The target is an Asp23/Gls24 family envelope stress response protein from Bacillota.

Target sequence: MADYIYIKNYSRSGEIGISRRVFEQIVSDAVSRVSGASISPTTAKKMPFNLNSPIKIFFRIDGSVEIKISIILKKGVNSDKVCLAIQEEVARSITAYTESVPFQIELKVASFA

Starting antibody Fv, with its heavy (HC) and light (LC) chains each numbered sequentially: VH: QVQLVQSGAEVKKPGSSVKVSCKASGGTFRLSIISWVRQAPGQGLEWMGWIFHLLRKANYAQKFQGRVIITADESSNTAYMELNSLKSEDTAVYYCAKSKDENSRFKFSFGEIALEIWGQGTMVTVSS VL: DIVLTQTPLSLPVSLGDQASISCRSSQSLLGSNGNSQLHWYLQKPGQSPKLLIYKASNRASGVPDRFSGSGSGTDFTLKISRVEAEDLGVYFCSQSLYTPPPTFGAGTKLELK

Here is the predicted structure of the unmutated complex.
């Protein structure tokens, strides 16, 4: 499993590598900007290598990025609108960094709080 | 039920410019790629460029680089194509089209360009 | 730019015939995981084009199962098992792997004998 995805830098010769951890931070920050939801709490124990992480980033062999996000929705929110807002904000943030890298976002609503 | 509605036909003189609008309604067009394709009378389809509406980021076919400007207005769900320095060979029907996506509240994909929804077309006639 | 060569350019048929249209790409359209980024459109007289087949073999919503697409890499075929009057018009193939720009074939006119 690759630790980086590489993108072509159109303003310079060469490629820029983006790590899985940078992707996780981009996604985490994007979700935090959407009201009515939060990223699922992790287990009480912090796991190395993010084995129980609510944000999972997979760099696929075809050069695309698969993004899985576990969230908690506030009670009483319109879940369709909030989930769509999360997808929009995550997509905006990813494309600002990667421009044309294909990606897939999958949301999982773990609970309502 | 996404629909693309384009501005009306225009008659232009050589050397002038035209700006065609394409208003999207129904669904989540902000995550969509809007493409511009033209068709001269009796001819085939010619790709001009596309814009990712969310970022207002446009890409152009090399043939049109420097003459075409593709823009988007997120607040009105409208994309625009402006073609400058018009010539008689620019007489064509201009289409906007939205890429197929499988956006749902739980899943979204980006990066594939198959043109699922087409506007009705805008005839632009360039004559003296 | 990637050239798509369609054959034939004109295809006279009788209603009920089987029809077959070829699209050949100047370069492979095969993506990293085996998907070919080749799409088929039908344009009926006086109408906008309509998506028929995406990614070589997948029918778009509402497209009858008499339409089928096949092929991979550089050689692609659209087949109509039994031509109906509503199938008449111009068929275009298009590629979206090598962007920008995508390109179109010149078209194949399906018409009555």
């Amino acid at each position: 499993m690759a630790d980086y995805i590489y993108i072509k830098n159109y303003s310079r010769s060469g490629e820029i590598g983006i790590s899985r951890r940078v992707f996780e931070q981009i996604v985490s920050d994007a979700v935090s900007r959407v009201s009515g939801a939060s990223i699922s709490p992790t287990t009480a124990k912090k796991m190395p290598f993010n084995l129980n992480s609510p944000i999972k980033i997979f760099f696929r062999i075809d050069g695309s990025v698969e993004i899985k996000i576990s969230i908690i929705l506030k009670k009483g929110v319109n879940s369709d609108k909030v989930c769509l807002a999360i997808q929009e904000e995550v997509a905006r943030s990813i494309t600002a960094y990667t421009e044309s890298v294909p990606f897939q976002i999958e949301l999982k609503v773990a609970s309502f709080a | 039920q996404v629909q693309l509605v384009q501005s009306g036909a225009e008659v232009k003189k050589p050397g002038s410019s035209v700006k065609v609008s394409c208003k999207a309604s129904g669904g989540t067009f902000r995550l969509s790629i809007i493409s511009w394709v033209r068709q001269a009378p009796g001819q085939g389809l010619e790709w001009m460029g596309w814009i990712f509406h969310l970022l207002r980021k446009a890409n152009y076919a090399q043939k049109f680089q420097g003459r075409v400007i593709i823009t988007a207005d997120e607040s009105s769900n409208t994309a625009y194509m402006e073609l400058n320095s018009l010539k008689s060979e620019d007489t064509a029907v201009y289409y906007c089209a939205k890429s197929k996506d499988e956006n749902s509240r739980f899943k979204f994909s980006f990066g594939e360009i198959a043109l699922e929804i087409w506007g009705q077309g805008t005839m632009v006639t360039v004559s003296s | 730019d990637i050239v798509l060569t369609q054959t034939p350019l004109s295809l006279p048929v009788s209603l009920g015939d089987q029809a077959s249209i070829s699209c050949r790409s100047s370069q492979s359209l095969l993506g990293s995981n085996g998907n070919s980024q080749l799409h088929w459109y039908l344009q009926k007289p006086g109408q906008s084009p309509k998506l028929l087949i995406y990614k070589a073999s997948n029918r778009a919503s509402g497209v009858p199962d008499r339409f089928s697409g096949s092929g991979s890499g550089t050689d692609f075929t659209l087949k109509i098992s039994r031509v109906e009057a509503e199938d008449l018009g111009v068929y275009f193939c298009s590629q979206s792997l090598y962007t920008p720009p995508p390109t179109f074939g010149a078209g194949t006119k399906l018409e009555l004998k």

All structures here are computed rather than measured, so every effect on binding is a prediction.

## Mutant 1: LC P102A

Would the LC P102A mutant be a stronger or a weaker candidate for binding the target?

Prediction: Neither; it seems equivalent. Neither proline nor alanine makes a steady target contact from this CDR-L3 position, which may be why the ring is dispensable. Elsewhere, HC L54 gains contact with target E88. The starting sequence remains the working design.

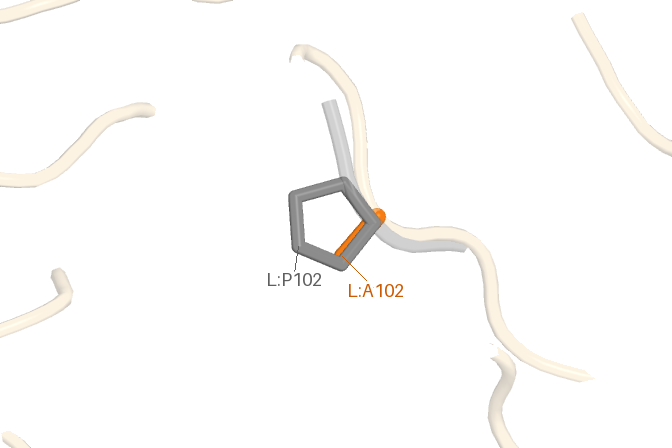
LC P102A, with the old binder overlaid on the new pose and no target residue near enough to draw; close-ups show old side chains in gray, new ones in orange and target residues in blue. Throughout, dashed lines are the polar contacts of just the one model drawn; the text follows the consensus of the predictions, so the two can differ.

## Mutant 2: HC K107W

How would HC K107W change the binder's engagement with the target?

Prediction: It weakens engagement. The CDR-H3 lysine only grazes target Q87 and I105, yet with tryptophan the binder cannot be placed reliably. A bulky, rigid ring may suit this spot less than a flexible, charged chain. The lysine stays.

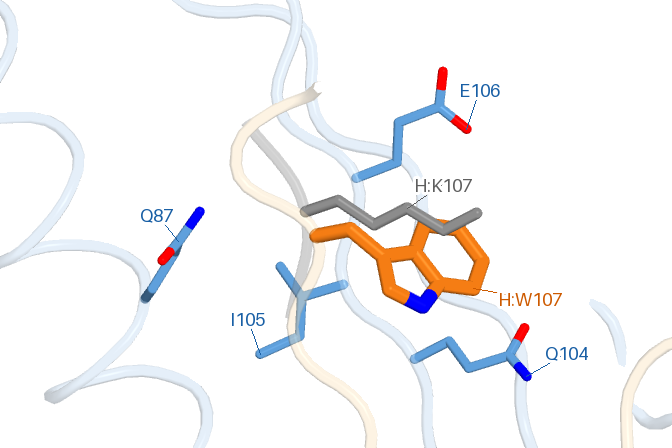
HC K107W with target Q87, Q104, I105 and E106.

## Mutant 3: HC S104A

What is the binding outcome of HC S104A?

Prediction: A reduction. This CDR-H3 serine hydrogen-bonds to target Q87 through its backbone, and the alanine mutant has no dependable pose. Alanine has the same backbone groups, so that bond alone does not explain the loss; perhaps the hydroxyl helps shape the loop. The change is dropped.

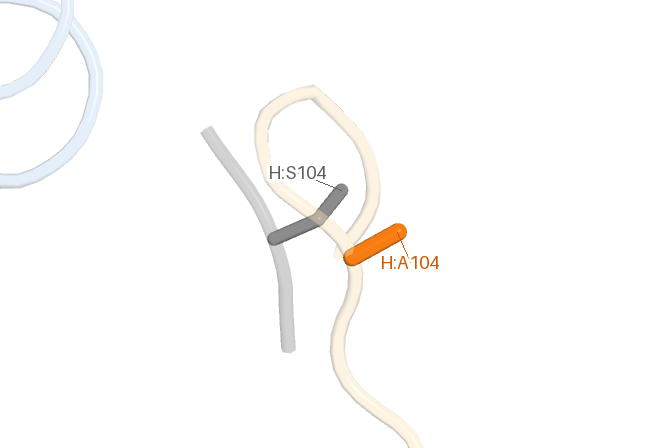
HC S104A, with no target residue close enough to draw.

## Mutant 4: HC R105P

Would swapping the working design for the HC R105P mutant improve our hit against the target?

Prediction: Yes, an improvement. The CDR-H3 arginine forms a salt bridge with D80 on a target helix. Proline gives that up but still rests against D80 and keeps the backbone hydrogen bond to target Q87. Its ring may hold the loop in a shape that fits the helix.

Elsewhere, HC L54 meets target E88, HC F106 meets target C83 and LC Y98 meets target S100, while HC K57 loses its salt bridge to target E99. The change is carried forward.

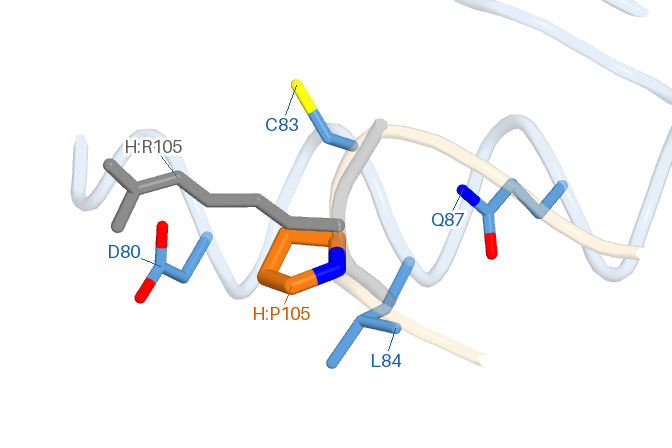
HC R105P with target D80, C83, L84 and Q87.

## Mutant 5: HC L54F and HC F106L

Does the binder bind the target better with HC L54F and HC F106L?

Prediction: No, about the same. In CDR-H2, phenylalanine at HC 54 lies against target E88 as leucine does. Leucine at HC 106 preserves the contact with target C83 and the backbone pairing with target L107, and adds packing against L107. Both swaps remain hydrophobic and may simply be tolerated, although opposite effects could cancel. Neither is kept.

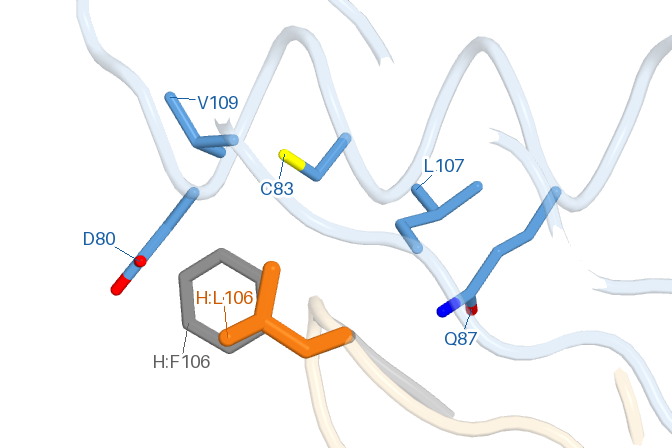
HC F106L with target D80, C83, Q87, L107 and V109.

## Mutant 6: HC F106Y and HC S109V

Would HC F106Y with HC S109V be a step backward for this binder?

Prediction: No, a step forward. Tyrosine retains phenylalanine's contact with target C83 and backbone pairing with target L107, while adding a hydrogen bond to target D80 and packing against target V109. At HC 109, serine only brushes target F103 and Q104, whereas valine settles against Q104. HC K107 also gains packing there, and LC Y98 leaves target S100.

The tyrosine hydroxyl and valine's preference for an extended backbone could both help, but their effects are not separated. Both changes enter the working design.

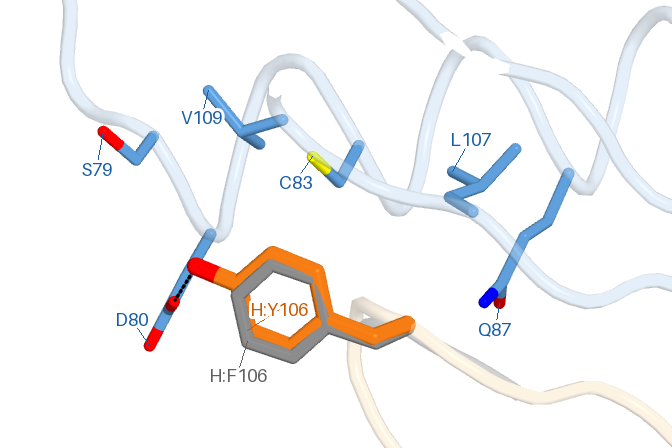
HC F106Y with target S79, D80, C83, Q87, L107 and V109.

## Mutant 7: HC S104Q

Would the HC S104Q mutant be a stronger or a weaker candidate?

Prediction: Weaker, it seems. Glutamine makes the same backbone hydrogen bond to target Q87 as serine, so the contacts offer no explanation. Since alanine also falls short, the loop may prefer a side chain that is both small and polar. Serine stays.

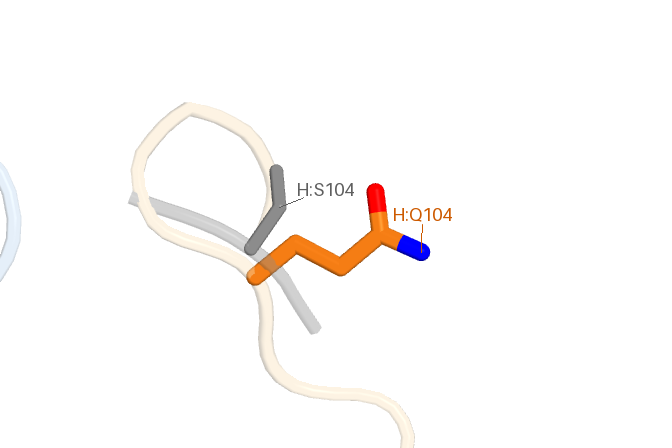
HC S104Q, with no target residue within drawing range.

## Mutant 8: HC K57L and HC F110I

How would HC K57L and HC F110I change engagement with the target?

Prediction: They weaken it greatly. In the current working design, HC K57 in CDR-H2 lies against target E99 and again forms a salt bridge with it. HC F110 in CDR-H3 packs against target F103 and pairs with its backbone. The mutant yields no trustworthy pose. Losing the charge, the aromatic ring or both could be responsible, and the pair is discarded.

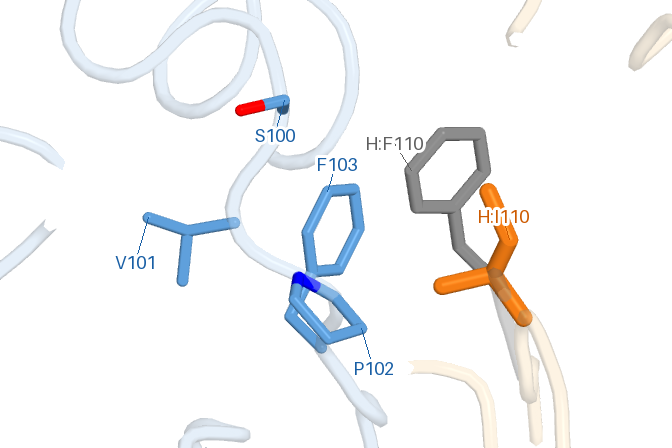
HC F110I with target S100, V101, P102 and F103.

## Mutant 9: HC F108V

What is the binding outcome of HC F108V?

Prediction: An improvement. The CDR-H3 phenylalanine packs against target Q87, F103 and I105. Valine keeps only the Q87 packing, along with the backbone pairing to I105. Meanwhile, HC R30 and HC L31 in CDR-H1 shift from target E88 to L84, and HC L55 shifts from target T95 to A91.

A smaller, beta-branched side chain may support the strand pairing while letting the binder sit differently along the helix. Valine joins the working design.

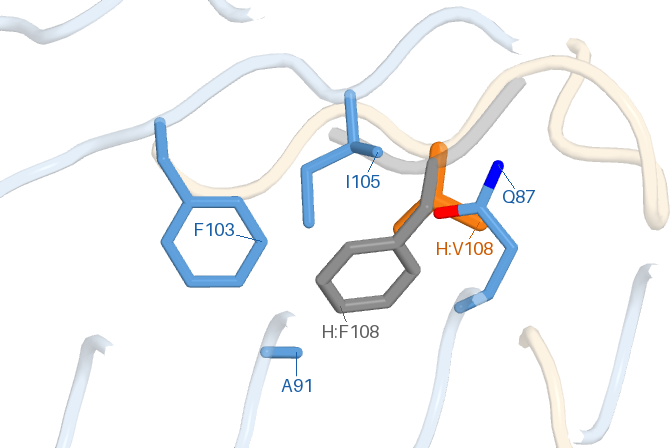
HC F108V with target Q87, A91, F103 and I105.

## Mutant 10: HC L55D

Would swapping the working design for the HC L55D mutant improve our hit?

Prediction: No, a large setback. This CDR-H2 leucine covers target A91, and with aspartate the model finds no convincing placement. A likely reason is the cost of stripping water from a charged group to set it against a nonpolar patch. Leucine is retained.

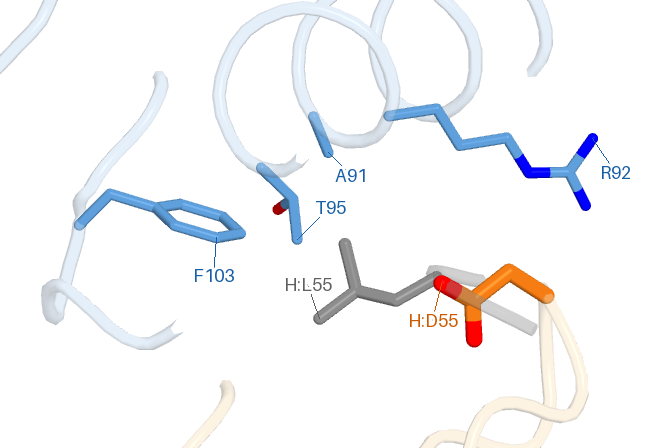
HC L55D overlaid on the earlier design's pose, with target A91, R92, T95 and F103.

## Mutant 11: HC Y106F and HC K107G

Does the binder bind better with HC Y106F and HC K107G?

Prediction: No, much worse. The tyrosine hydrogen-bonds to target D80, touches target C83 and V109, and pairs with the backbone of target L107. The lysine lies across target Q104 and E106. The mutant's pose is too uncertain to assign contacts.

Earlier designs accommodate phenylalanine, so suspicion falls on glycine, which removes a side chain and can loosen a strand, though it is not tested alone. Neither change is kept.

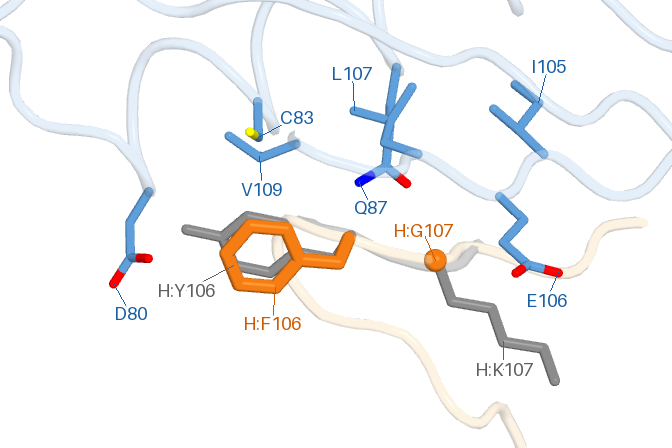
HC Y106F and HC K107G with target D80, C83, Q87, I105, E106, L107 and V109.

## Mutant 12: HC K107L

Would HC K107L be a step backward for this binder?

Prediction: Yes, binding worsens sharply. Lysine packs along target Q104 and E106, while leucine leaves the complex without a reliable arrangement. Taken with the tryptophan and glycine mutants, this suggests that the polar, acidic surface favors a long, flexible, positive side chain. Lysine remains.

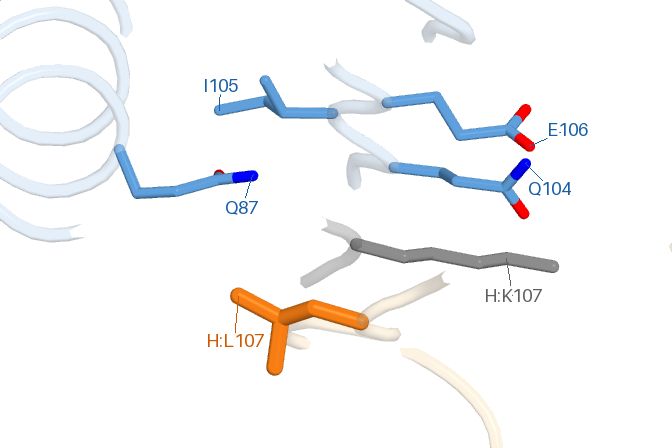
HC K107L overlaid on the earlier design's pose, with target Q87, Q104, I105 and E106.

## Mutant 13: HC L54I and HC L55F

Would HC L54I with HC L55F make a stronger or a weaker candidate?

Prediction: Far weaker, it seems. Leucine at HC 54 sits against target L84 and E88, which isoleucine scarcely reaches. Phenylalanine at HC 55 keeps the contact with target A91. Elsewhere, HC R30 loses target L84 and HC P105 loses target C83. Altered branching, added bulk or both may spoil the fit along the helix. Both leucines stay.

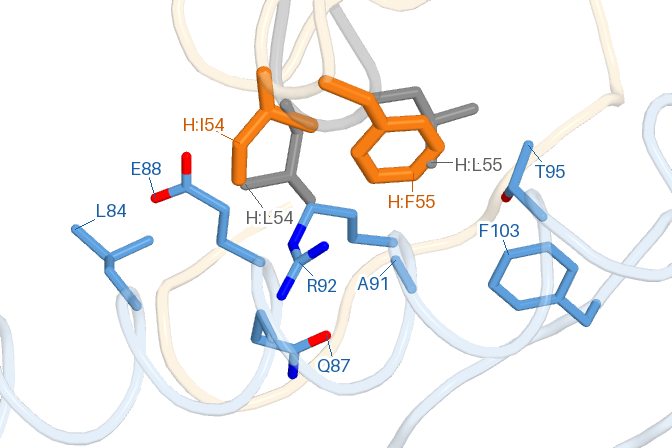
HC L54I and HC L55F with target L84, Q87, E88, A91, R92, T95 and F103.

## Mutant 14: LC Y98Q

How would LC Y98Q change the binder's engagement with the target?

Prediction: It weakens engagement. In the working design, this CDR-L3 tyrosine leans on S100 and P102 in a target loop. Glutamine makes no lasting contact, and HC R30 also loses target L84. A flat ring probably offers the target's proline a better surface than a flexible amide does. Tyrosine is kept.

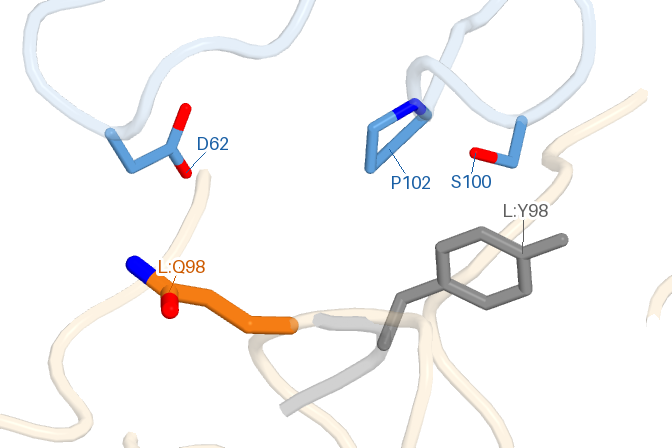
LC Y98Q with target D62, S100 and P102.

## Mutant 15: HC R56K

What is the binding outcome of HC R56K?

Prediction: A reduction. Neither residue touches the target consistently from this CDR-H2 position, and both are positive, so contacts and net charge leave the result unexplained. The working design keeps arginine.

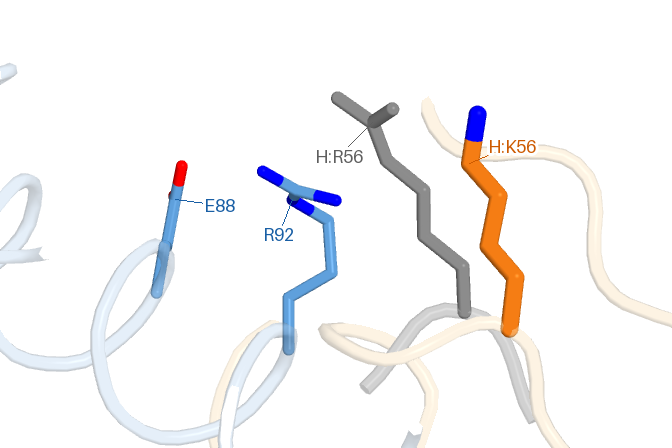
HC R56K with target E88 and R92.

## Mutant 16: HC E112I and LC P100R

Would swapping the working design for the mutant with HC E112I and LC P100R improve our hit?

Prediction: Yes, an improvement. These positions, in CDR-H3 and CDR-L3 respectively, have no stable target contact before or after. New packing appears elsewhere, between LC S32 and target R60 and between LC T99 and target D62. The benefit may be indirect, through loop shape or a more positive charge, and cannot be assigned to either change alone. Both are carried forward.

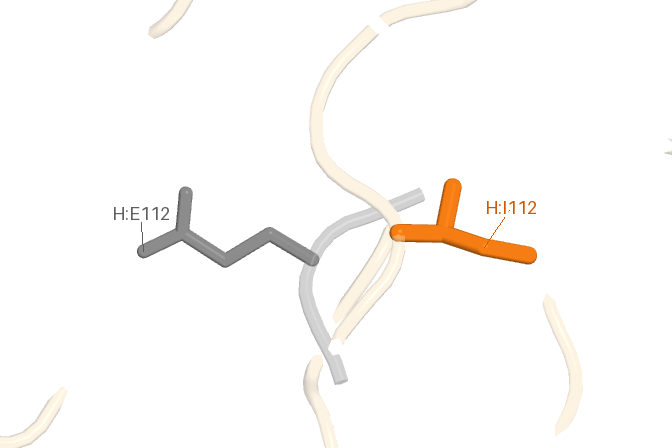
HC E112I, with no target residue near enough to show.

## What the target wants

Mutant 16 is the best design overall and is predicted to bind far better than the start. It carries HC R105P, F106Y, F108V, S109V and E112I, plus LC P100R.

Final sequence: VH: QVQLVQSGAEVKKPGSSVKVSCKASGGTFRLSIISWVRQAPGQGLEWMGWIFHLLRKANYAQKFQGRVIITADESSNTAYMELNSLKSEDTAVYYCAKSKDENSPYKVVFGIIALEIWGQGTMVTVSS VL: DIVLTQTPLSLPVSLGDQASISCRSSQSLLGSNGNSQLHWYLQKPGQSPKLLIYKASNRASGVPDRFSGSGSGTDFTLKISRVEAEDLGVYFCSQSLYTRPPTFGAGTKLELK

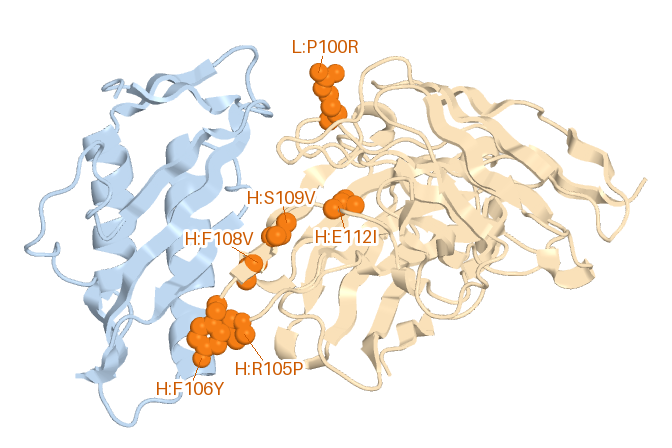
The final complex, with the target in pale blue, the binder in pale orange and side chains that differ from the start as orange spheres.

The predictions favor a CDR-H3 that runs alongside the target's strand, with HC 106, 108 and 110 pairing backbone to backbone with target L107, I105 and F103. The preferred loop has a small polar serine at HC 104, proline against the helix at HC 105, tyrosine reaching target D80 at HC 106, and lysine over target Q104 and E106 at HC 107. Compact valines follow at HC 108 and 109, then an aromatic ring at HC 110. Support for the side chains at HC 106, 109 and 110 comes only from paired changes, as does that for HC I112 and LC R100.

Around this loop, the models favor leucines at HC 54 and 55 against the target helix from L84 to A91, and an aromatic LC Y98 by the target loop around V101. LC S32 and LC T99 extend the interface to target R60 through D62. Arginine is preferred to lysine at HC 56, despite ending up near the like charge of target R92.

The predictions argue against a negative charge at HC 55, hydrophobic replacements at HC 107, and alanine or glutamine at HC 104. They also disfavor the HC pairs K57L with F110I, Y106F with K107G, and L54I with L55F.